A binder for 6-carboxy-5,6,7,8-tetrahydropterin synthase from Bacillales faces a surface of helices and loops where greasy side chains lie among charged ones. Burying the first kind pays, but stripping water from the second is costly unless the binder supplies a polar partner. Here the binder is a 117-residue nanobody, numbered sequentially along its chain rather than by an antibody scheme. Nothing is measured at the bench: every structure and every effect on binding is a computational prediction.

The target sequence is: MKQKYHLVKHFWIACAHRVPNAGKCDRIHGHNYKVTFCIEGSKLDDKGMLIDFRDVKHSIEDKYDHYLLNDFPEFDVDQGGSAPSTEKVAEVFYSIIKDLCLMKINQPKVKWVEVQETNEVFVRYSEELEN

The starting nanobody is: QVQLQESGGGLVQAGGSLRLSCAASGSISSNTPVGWYRQAPGKQRELVAVIHGSNTNYADSVKGRFTISRDNAKNTVYLQMDSLRPEDTAVYYCNAVDYRYRPSNYWGQGTQVTVSS

Predicted complex (target, then binder):
């Protein structure tokens, strides 16, 4: 029998963004994003955790909270990034958490990241490998 | 962009010690995770030690013998390797993940550690 832990946590960040050529969304506007992540693994670290939630939160919050997302290269089309649609925000946050997990001895894996832009709109990003 | 340079490798007798250094050419945050990996010939690269903020973690194969530490003033992470064994022979790489940059994942070129019996 193979058992796994699933860590599901959320945090909030306040970001401004615009999506060029997307009607009203082309104007700068802000959201209080609810960022939820799921990290899974079968081994715990020396402190009995899959990963420290504060490290996950800081990996995103310290960079983006209270900033205009378009000012960052990963969200700047002119620098080879992608316009910060909710889908692309979720993808970028997933990539950041994935890199953090790769630096853990106990080998946790990010399963998905969900970004909720409004009460009605959220996007979940995940990557799956062929079995 | 950040570049990482390892140093301190060499040849040492079993039971001896070495101290590896990983110096960053650019500023890295004190909250940037930095790890030491090793790769022996014909084997996969494995993570042996990591420091993230004040937290340190070690692979079971090196616990009690290796110590990772950080000197933020020098932009340098160290791996103190004590009680070395022939099976510790490998190329040691340092790796940092700094989310302020893209790409955020940086590797050094590696330093050879050889432990003779």
């Amino acid at each position: 029998m193979k058992q796994k832990y699933h860590l599901v946590k959320h945090f909030w960040i306040a970001c401004a963004h615009r999506v060029p050529n997307a009607g009203k969304c082309d104007r700068i506007h802000g959201h209080n994003y609810k960022v939820t992540f799921c990290i899974e693994g079968s081994k715990l670290d020396d402190k009995g955790m899959l990963i420290d939630f504060r490290d996950v939160k800081h990996s995103i919050e310290d960079k983006y909270d209270h900033y205009l997302l378009n000012d960052f290269p990963e969200f700047d089309v002119d620098q080879g990034g992608s316009a910060p649609s909710t889908e692309k925000v979720a993808e970028v946050f997933y990539s950041i958490i994935k890199d953090l997990c790769l630096m853990k001895i106990n080998q946790p894996k990010v399963k998905w990241v969900e970004v909720q832009e409004t009460n009605e709109v959220f996007v979940r990003y995940s990557e799956e490998l062929e079995n | 962009q950040v570049q990482l340079q390892e140093s301190g490798g060499g040849l040492v007798q079993a039971g001896g010690s070495l101290r590896l250094s990983c110096a960053a050419s650019g500023s890295i945050s004190s909250n940037t995770p930095v790890g030491w990996y090793r790769q022996a010939p014909g084997k996969q690269r494995e993570l042996v030690a990591v420091i993230h903020g004040s937290n340190t973690n070690y692979a079971d194969s090196v616990k009690g013998r290796f110590t990772i530490s950080r000197d933020n003033a020098k932009n340098t992470v160290y791996l103190q390797m004590d009680s070395l064994r022939p099976e510790d022979t490998a190329v040691y790489y340092c790796n940092a993940v700094d989310y302020r940059y893209r790409p955020s994942n940086y590797w050094g070129q590696g330093t050879q550690v050889t432990v003779s019996s």

Each step mutates the best design so far, which I call the baseline. The first combines S54D in CDR2 with V97F in CDR3. The starting nanobody cannot be placed reliably on the target, so neither old residue has contacts we can describe. The result is a large predicted gain, and both mutations are carried forward. Phe97 lies against the target's Ser59, Ile96, Asp99, Leu100 and Met103, while Asp54 finds no consistent partner. A broad ring covering a largely nonpolar helical patch is the likelier cause, although the two mutations are not tested apart.

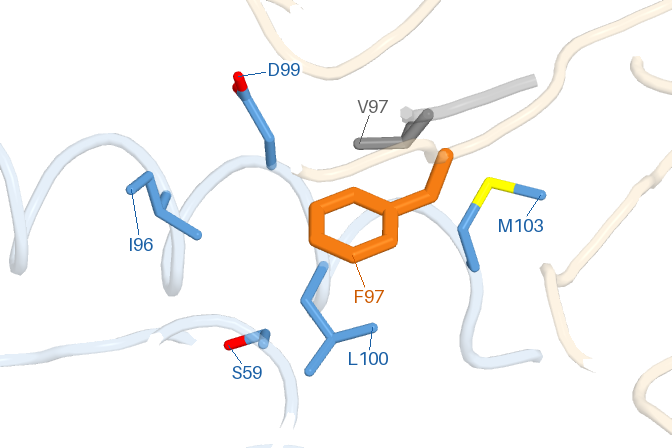
V97F with target Ser59, Ile96, Asp99, Leu100 and Met103; in the close-ups the old side chain is gray, the new one orange and the target's residues blue. In every panel, a dashed line is a polar contact in that particular model; the text counts only contacts that most of the models share.

The second step is Y58R, at a CDR2 tyrosine that only grazes the target's Ile105. It gives a predicted loss, so the baseline stands. Arginine grazes the same residue, and the binder's neighboring Asn57 trades its hydrogen bond to target Asp46 for packing against Ile105. A positive charge may be a poor neighbor for isoleucine, but these contacts do not settle the cause.

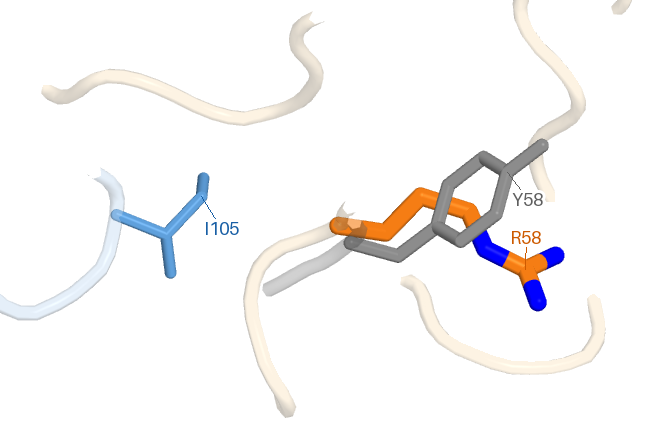
Y58R beside target Ile105.

Next door, A59L replaces an alanine that also brushes the target's Ile105. Predicted binding is essentially unchanged, and alanine stays. Leucine makes the same marginal contact, so its extra carbons apparently find little to bury.

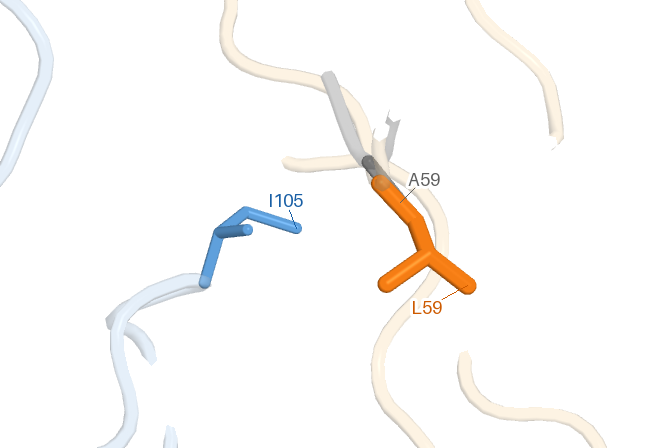
A59L beside target Ile105.

Step four, V50F, enlarges a CDR2 valine in light contact with the target's Met103 and Ile105. The predicted loss is large, and the mutation is dropped. The model can no longer place the nanobody with confidence. I infer that there is too little room here for a ring, however suitable its greasiness seems.

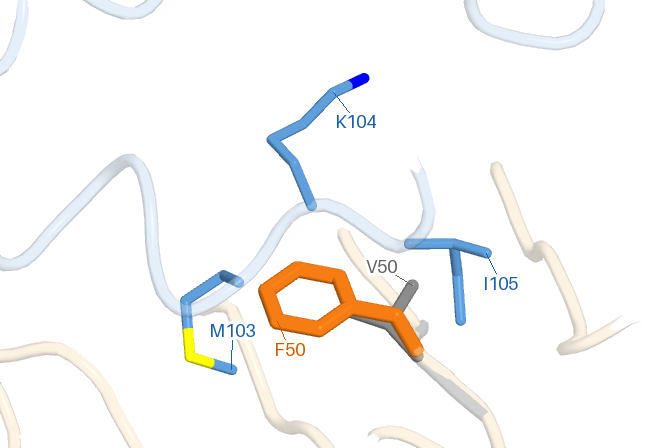
V50F overlaid on the baseline pose, with target Met103, Lys104 and Ile105.

With H52Y we move to a CDR2 histidine that just reaches the target's Asp55. This brings a large predicted loss, and histidine is retained. There is no trustworthy pose to inspect. The longer tyrosine may crowd this polar spot, but so slight an original contact explains little.

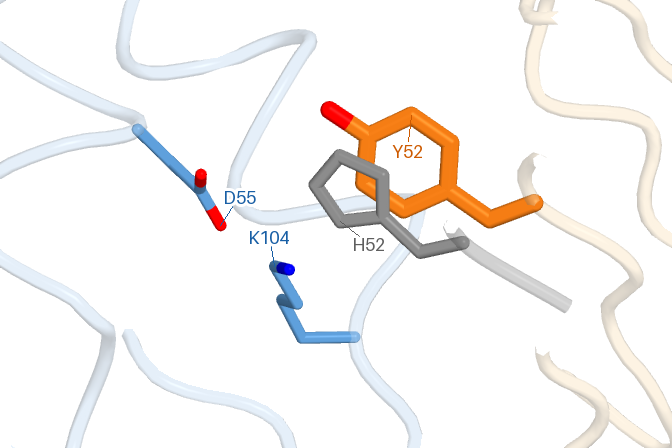
H52Y with target Asp55 and Lys104.

Step six pairs V34T in CDR1 with V50W. Both valines lightly touch the target's Met103, and Val50 also reaches Ile105. Together they produce a large predicted loss, and neither is kept. The binding mode again becomes uncertain. Tryptophan fits the idea that position 50 is cramped, though the polar threonine could contribute too.

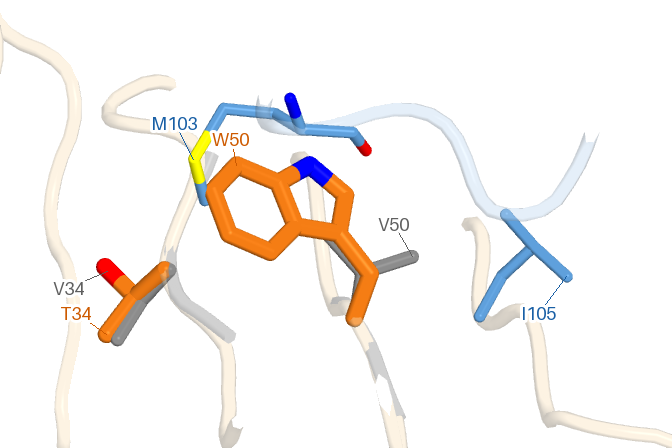
V50W and V34T overlaid on the baseline pose, with target Met103 and Ile105.

In CDR3, step seven makes P103A and N105G. The binder's Pro103 skims target Asp99, and its Asn105 rests against Asp99 and Leu102. A large predicted loss follows, leaving the baseline as it was. No dependable pose remains. Removing a proline and adding a glycine both free the backbone, so the loop may lose its shape as well as the asparagine's packing; the blame cannot be divided.

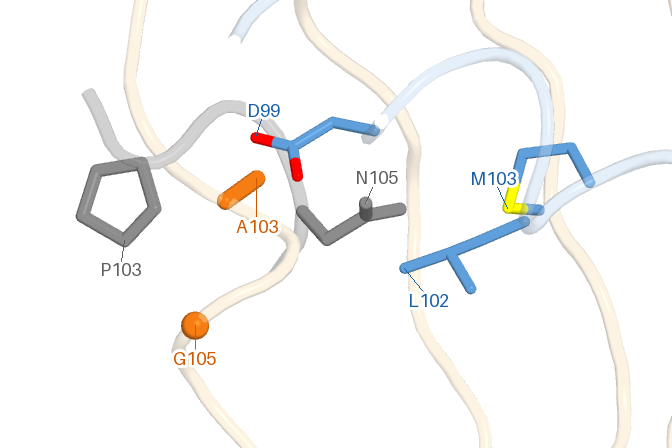
N105G and P103A overlaid on the baseline pose, with target Asp99, Leu102 and Met103.

Step eight is P33Y, at a CDR1 proline that sits against the target's Met103. Here there is a predicted gain, and Tyr33 joins the baseline. The tyrosine keeps the Met103 contact, adds Leu100 and hydrogen-bonds to target Asp55. The binder's Val50 also settles more closely onto Met103 and Ile105, although its Asn57 gives up the hydrogen bond to Asp46. Tyrosine probably suits this boundary because its ring covers nonpolar side chains while its hydroxyl meets the carboxylate beside them.

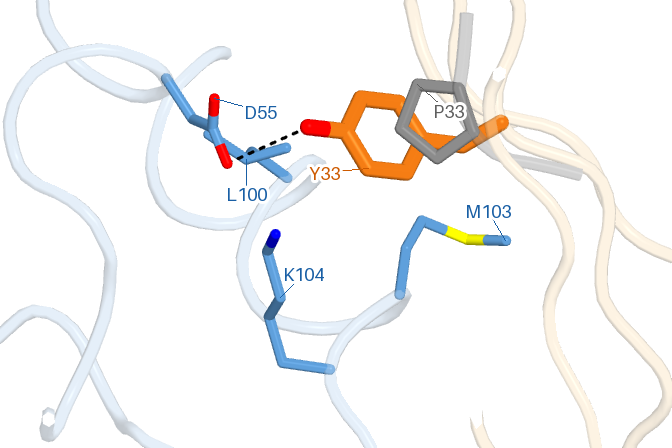
P33Y with target Asp55, Leu100, Met103 and Lys104.

Two residues along, G35M puts a side chain on a glycine at the fringe of the target's Met103. It is set aside after a large predicted loss. With the pose now unreliable, I can only suggest that the absence of a side chain is what lets the target approach so closely.

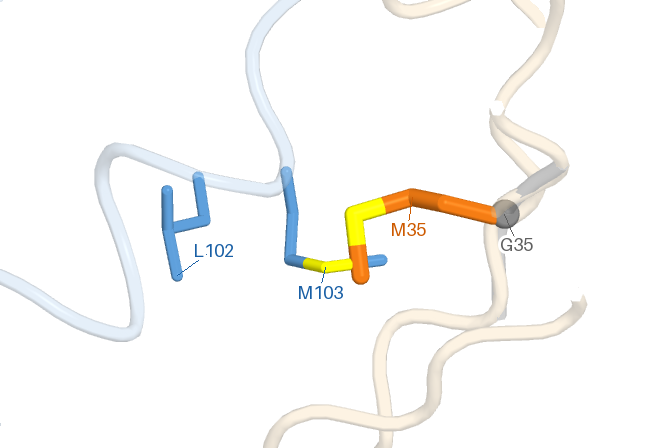
G35M overlaid on the baseline pose, with target Leu102 and Met103.

Step ten combines Y99R and N105S in CDR3. The binder's Tyr99 lies along target Ser59, Asp62 and Lys63, with a backbone hydrogen bond to Lys63. Its Asn105 contacts Asp99 and Leu102, with a backbone hydrogen bond to Asp99. The pair comes out as a predicted loss and is not adopted. Arg99 stays against Ser59 and Asp62 and forms a salt bridge with the latter, but loses Lys63, while Ser105 has no lasting contact. Elsewhere, Tyr33 gains target Lys104 and Asn57 gains Ile105, but Val50 slips off Met103 and the binder's Arg102 loses its hydrogen bond to Ser95. The salt bridge seems not to repay what the two mutations surrender together.

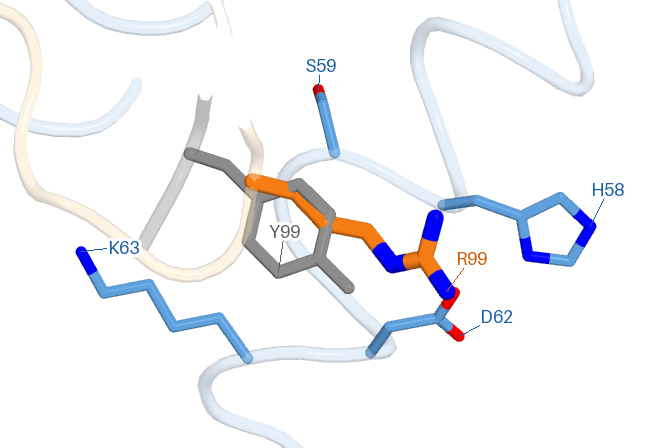
Y99R with target His58, Ser59, Asp62 and Lys63.

Step eleven changes the same Tyr99, with its three target neighbors, through Y99M, and adds Y58F at the tyrosine bordering Ile105. The prediction is level with the baseline, which keeps both tyrosines. Phe58 still grazes Ile105. Met99 preserves the packing on Ser59 and Asp62 and the backbone hydrogen bond to Lys63, though it no longer packs against that lysine. Unless the two effects cancel, neither hydroxyl matters much, and position 99 can do without a ring.

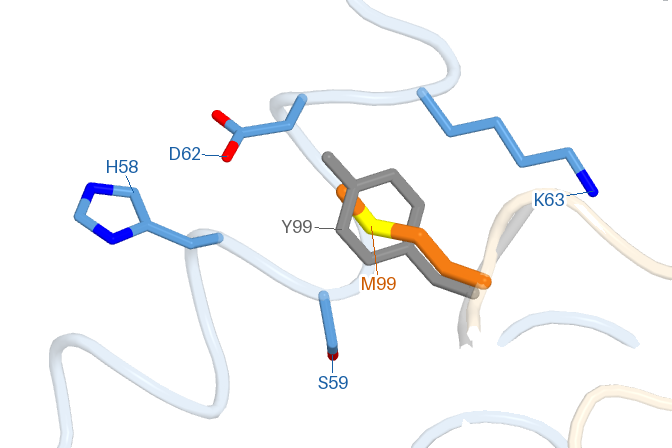
Y99M with target His58, Ser59, Asp62 and Lys63.

The twelfth step, N55E, alters a CDR2 asparagine that has no persistent contact with the target. It yields neither a predicted gain nor a loss, so asparagine remains. Glutamate does form a salt bridge with the target's Lys47. Such a pair, if exposed, often earns little because water already serves both charges well.

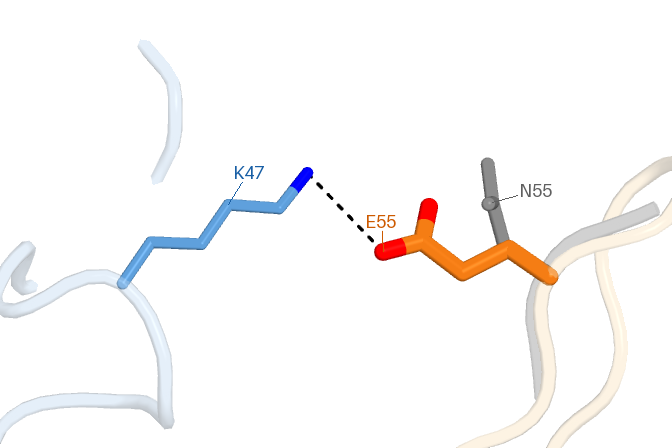
N55E with target Lys47.

Step thirteen makes V50M and A59S in CDR2. Val50 is by now packed against the target's Met103 and Ile105, whereas Ala59 only borders Ile105. The outcome is a large predicted loss, and both are discarded. The complex has no well-defined arrangement. Serine may play a part, but I suspect methionine, since every larger residue tried at position 50 has accompanied the same collapse.

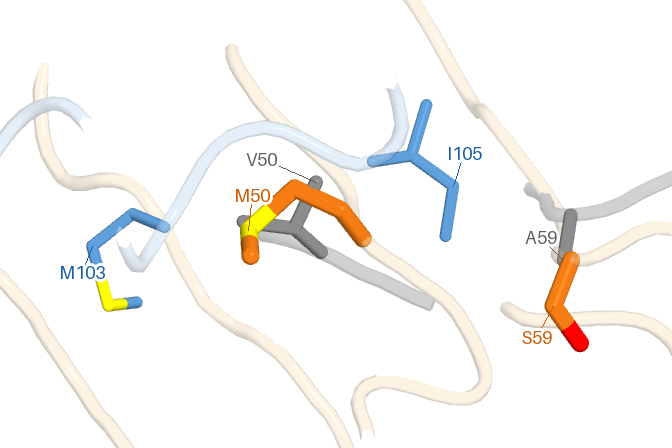
V50M and A59S with target Met103 and Ile105.

A96F and F97I, in step fourteen, shift the CDR3 ring back by one position. Ala96 has a glancing contact with the target's Met103, and Phe97 covers Ser59, Ile96, Asp99, Leu100 and Met103. This exchange carries a large predicted loss and goes no further. No convincing pose survives. Isoleucine may be unable to span the patch, phenylalanine may not fit at 96, or both.

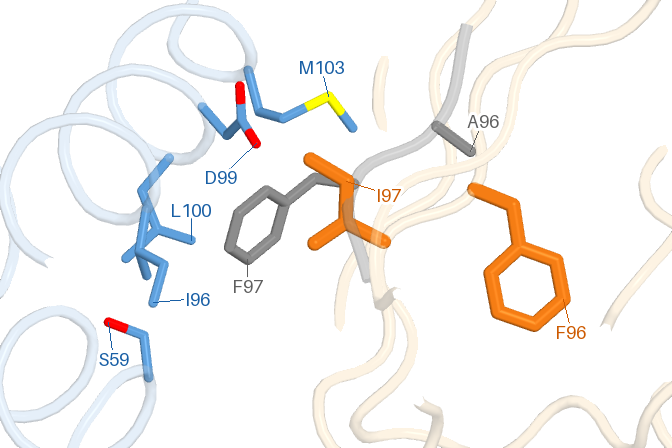
F97I and A96F with target Ser59, Ile96, Asp99, Leu100 and Met103.

Step fifteen, S104I, replaces a CDR3 serine lying just within reach of the target's Ile96 and Asp99. A predicted loss keeps serine in the baseline. Ile104 makes no stable contact, Phe97 loses target Ser59, and the binder's Asn105 loses both its backbone hydrogen bond to Asp99 and its packing on Leu102. The branched side chain probably distorts the loop and pulls its neighbors out of register.

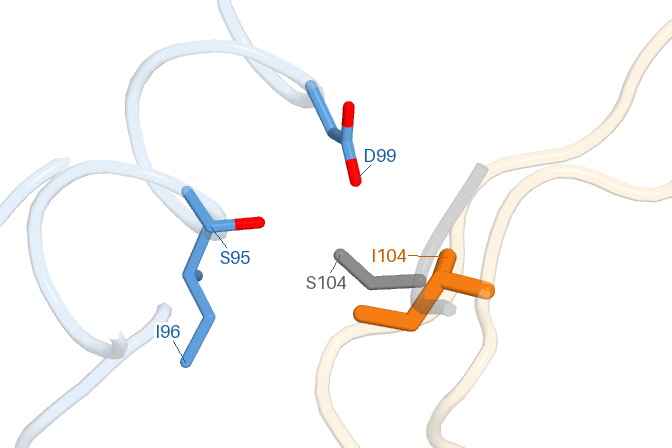
S104I with target Ser95, Ile96 and Asp99.

Step sixteen introduces two arginines, G35R and Y99R, at the glycine near target Met103 and the tyrosine along Ser59, Asp62 and Lys63. The combination registers a predicted loss and is not carried forward. The nanobody adopts a different pose, in which Arg35 brushes Leu102, and Arg99 hydrogen-bonds to the side chain and backbone of Ser95 and forms a salt bridge with target Asp99. As with methionine, bulk at position 35 may be incompatible with the earlier fit, though the mutations are not separated here.

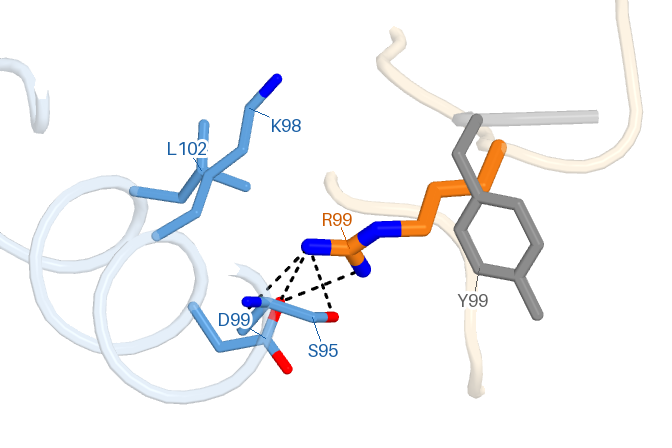
Y99R with target Ser95, Lys98, Asp99 and Leu102, the old binder overlaid on the new pose.

The best design overall is the one from step eight, carrying P33Y, S54D and V97F. It has a confidently modelled interface and a large predicted gain over the start.

Its sequence is: QVQLQESGGGLVQAGGSLRLSCAASGSISSNTYVGWYRQAPGKQRELVAVIHGDNTNYADSVKGRFTISRDNAKNTVYLQMDSLRPEDTAVYYCNAFDYRYRPSNYWGQGTQVTVSS

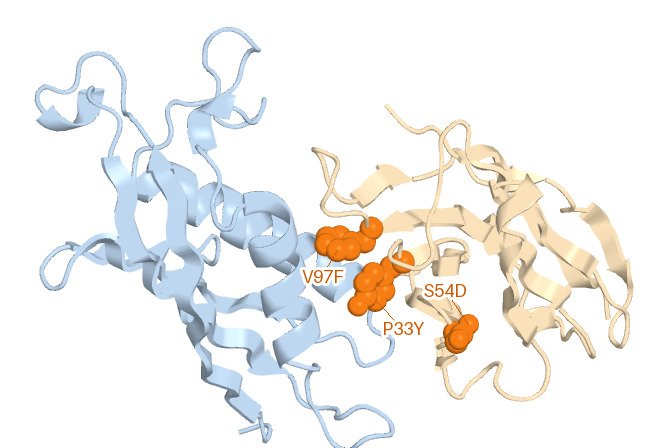
The whole final complex, with the target pale blue, the binder pale orange and the side chains that differ from the start as orange spheres.

What the predictions favor on this target is close, well-fitted cover around its Met103, which the binder's Tyr33, Leu47, Val50, Asn95 and Phe97 all contact. Position 97 appears to want an aromatic ring extending over target Ile96 and Leu100, and position 33 a ring with a hydroxyl for Asp55. Position 50 is best left a compact hydrophobe, and position 35 a glycine.

Around that center, the framework's Leu47 also meets target Lys104 and Ile105, and its Tyr37 hydrogen-bonds to Gln107 and the backbone of Leu102; neither is varied here. In CDR3, the models favor an uncharged tyrosine or methionine at 99, Arg102 reaching target Glu74 and Ser95, and an intact Pro103, Ser104 and Asn105 holding the loop against Asp99 and Leu102. They argue against added bulk at 35, 50, 52 or 104, against arginine at 58, and against loosening CDR3. Nor is a new salt bridge enough to count on, since none of those formed here comes with a predicted gain.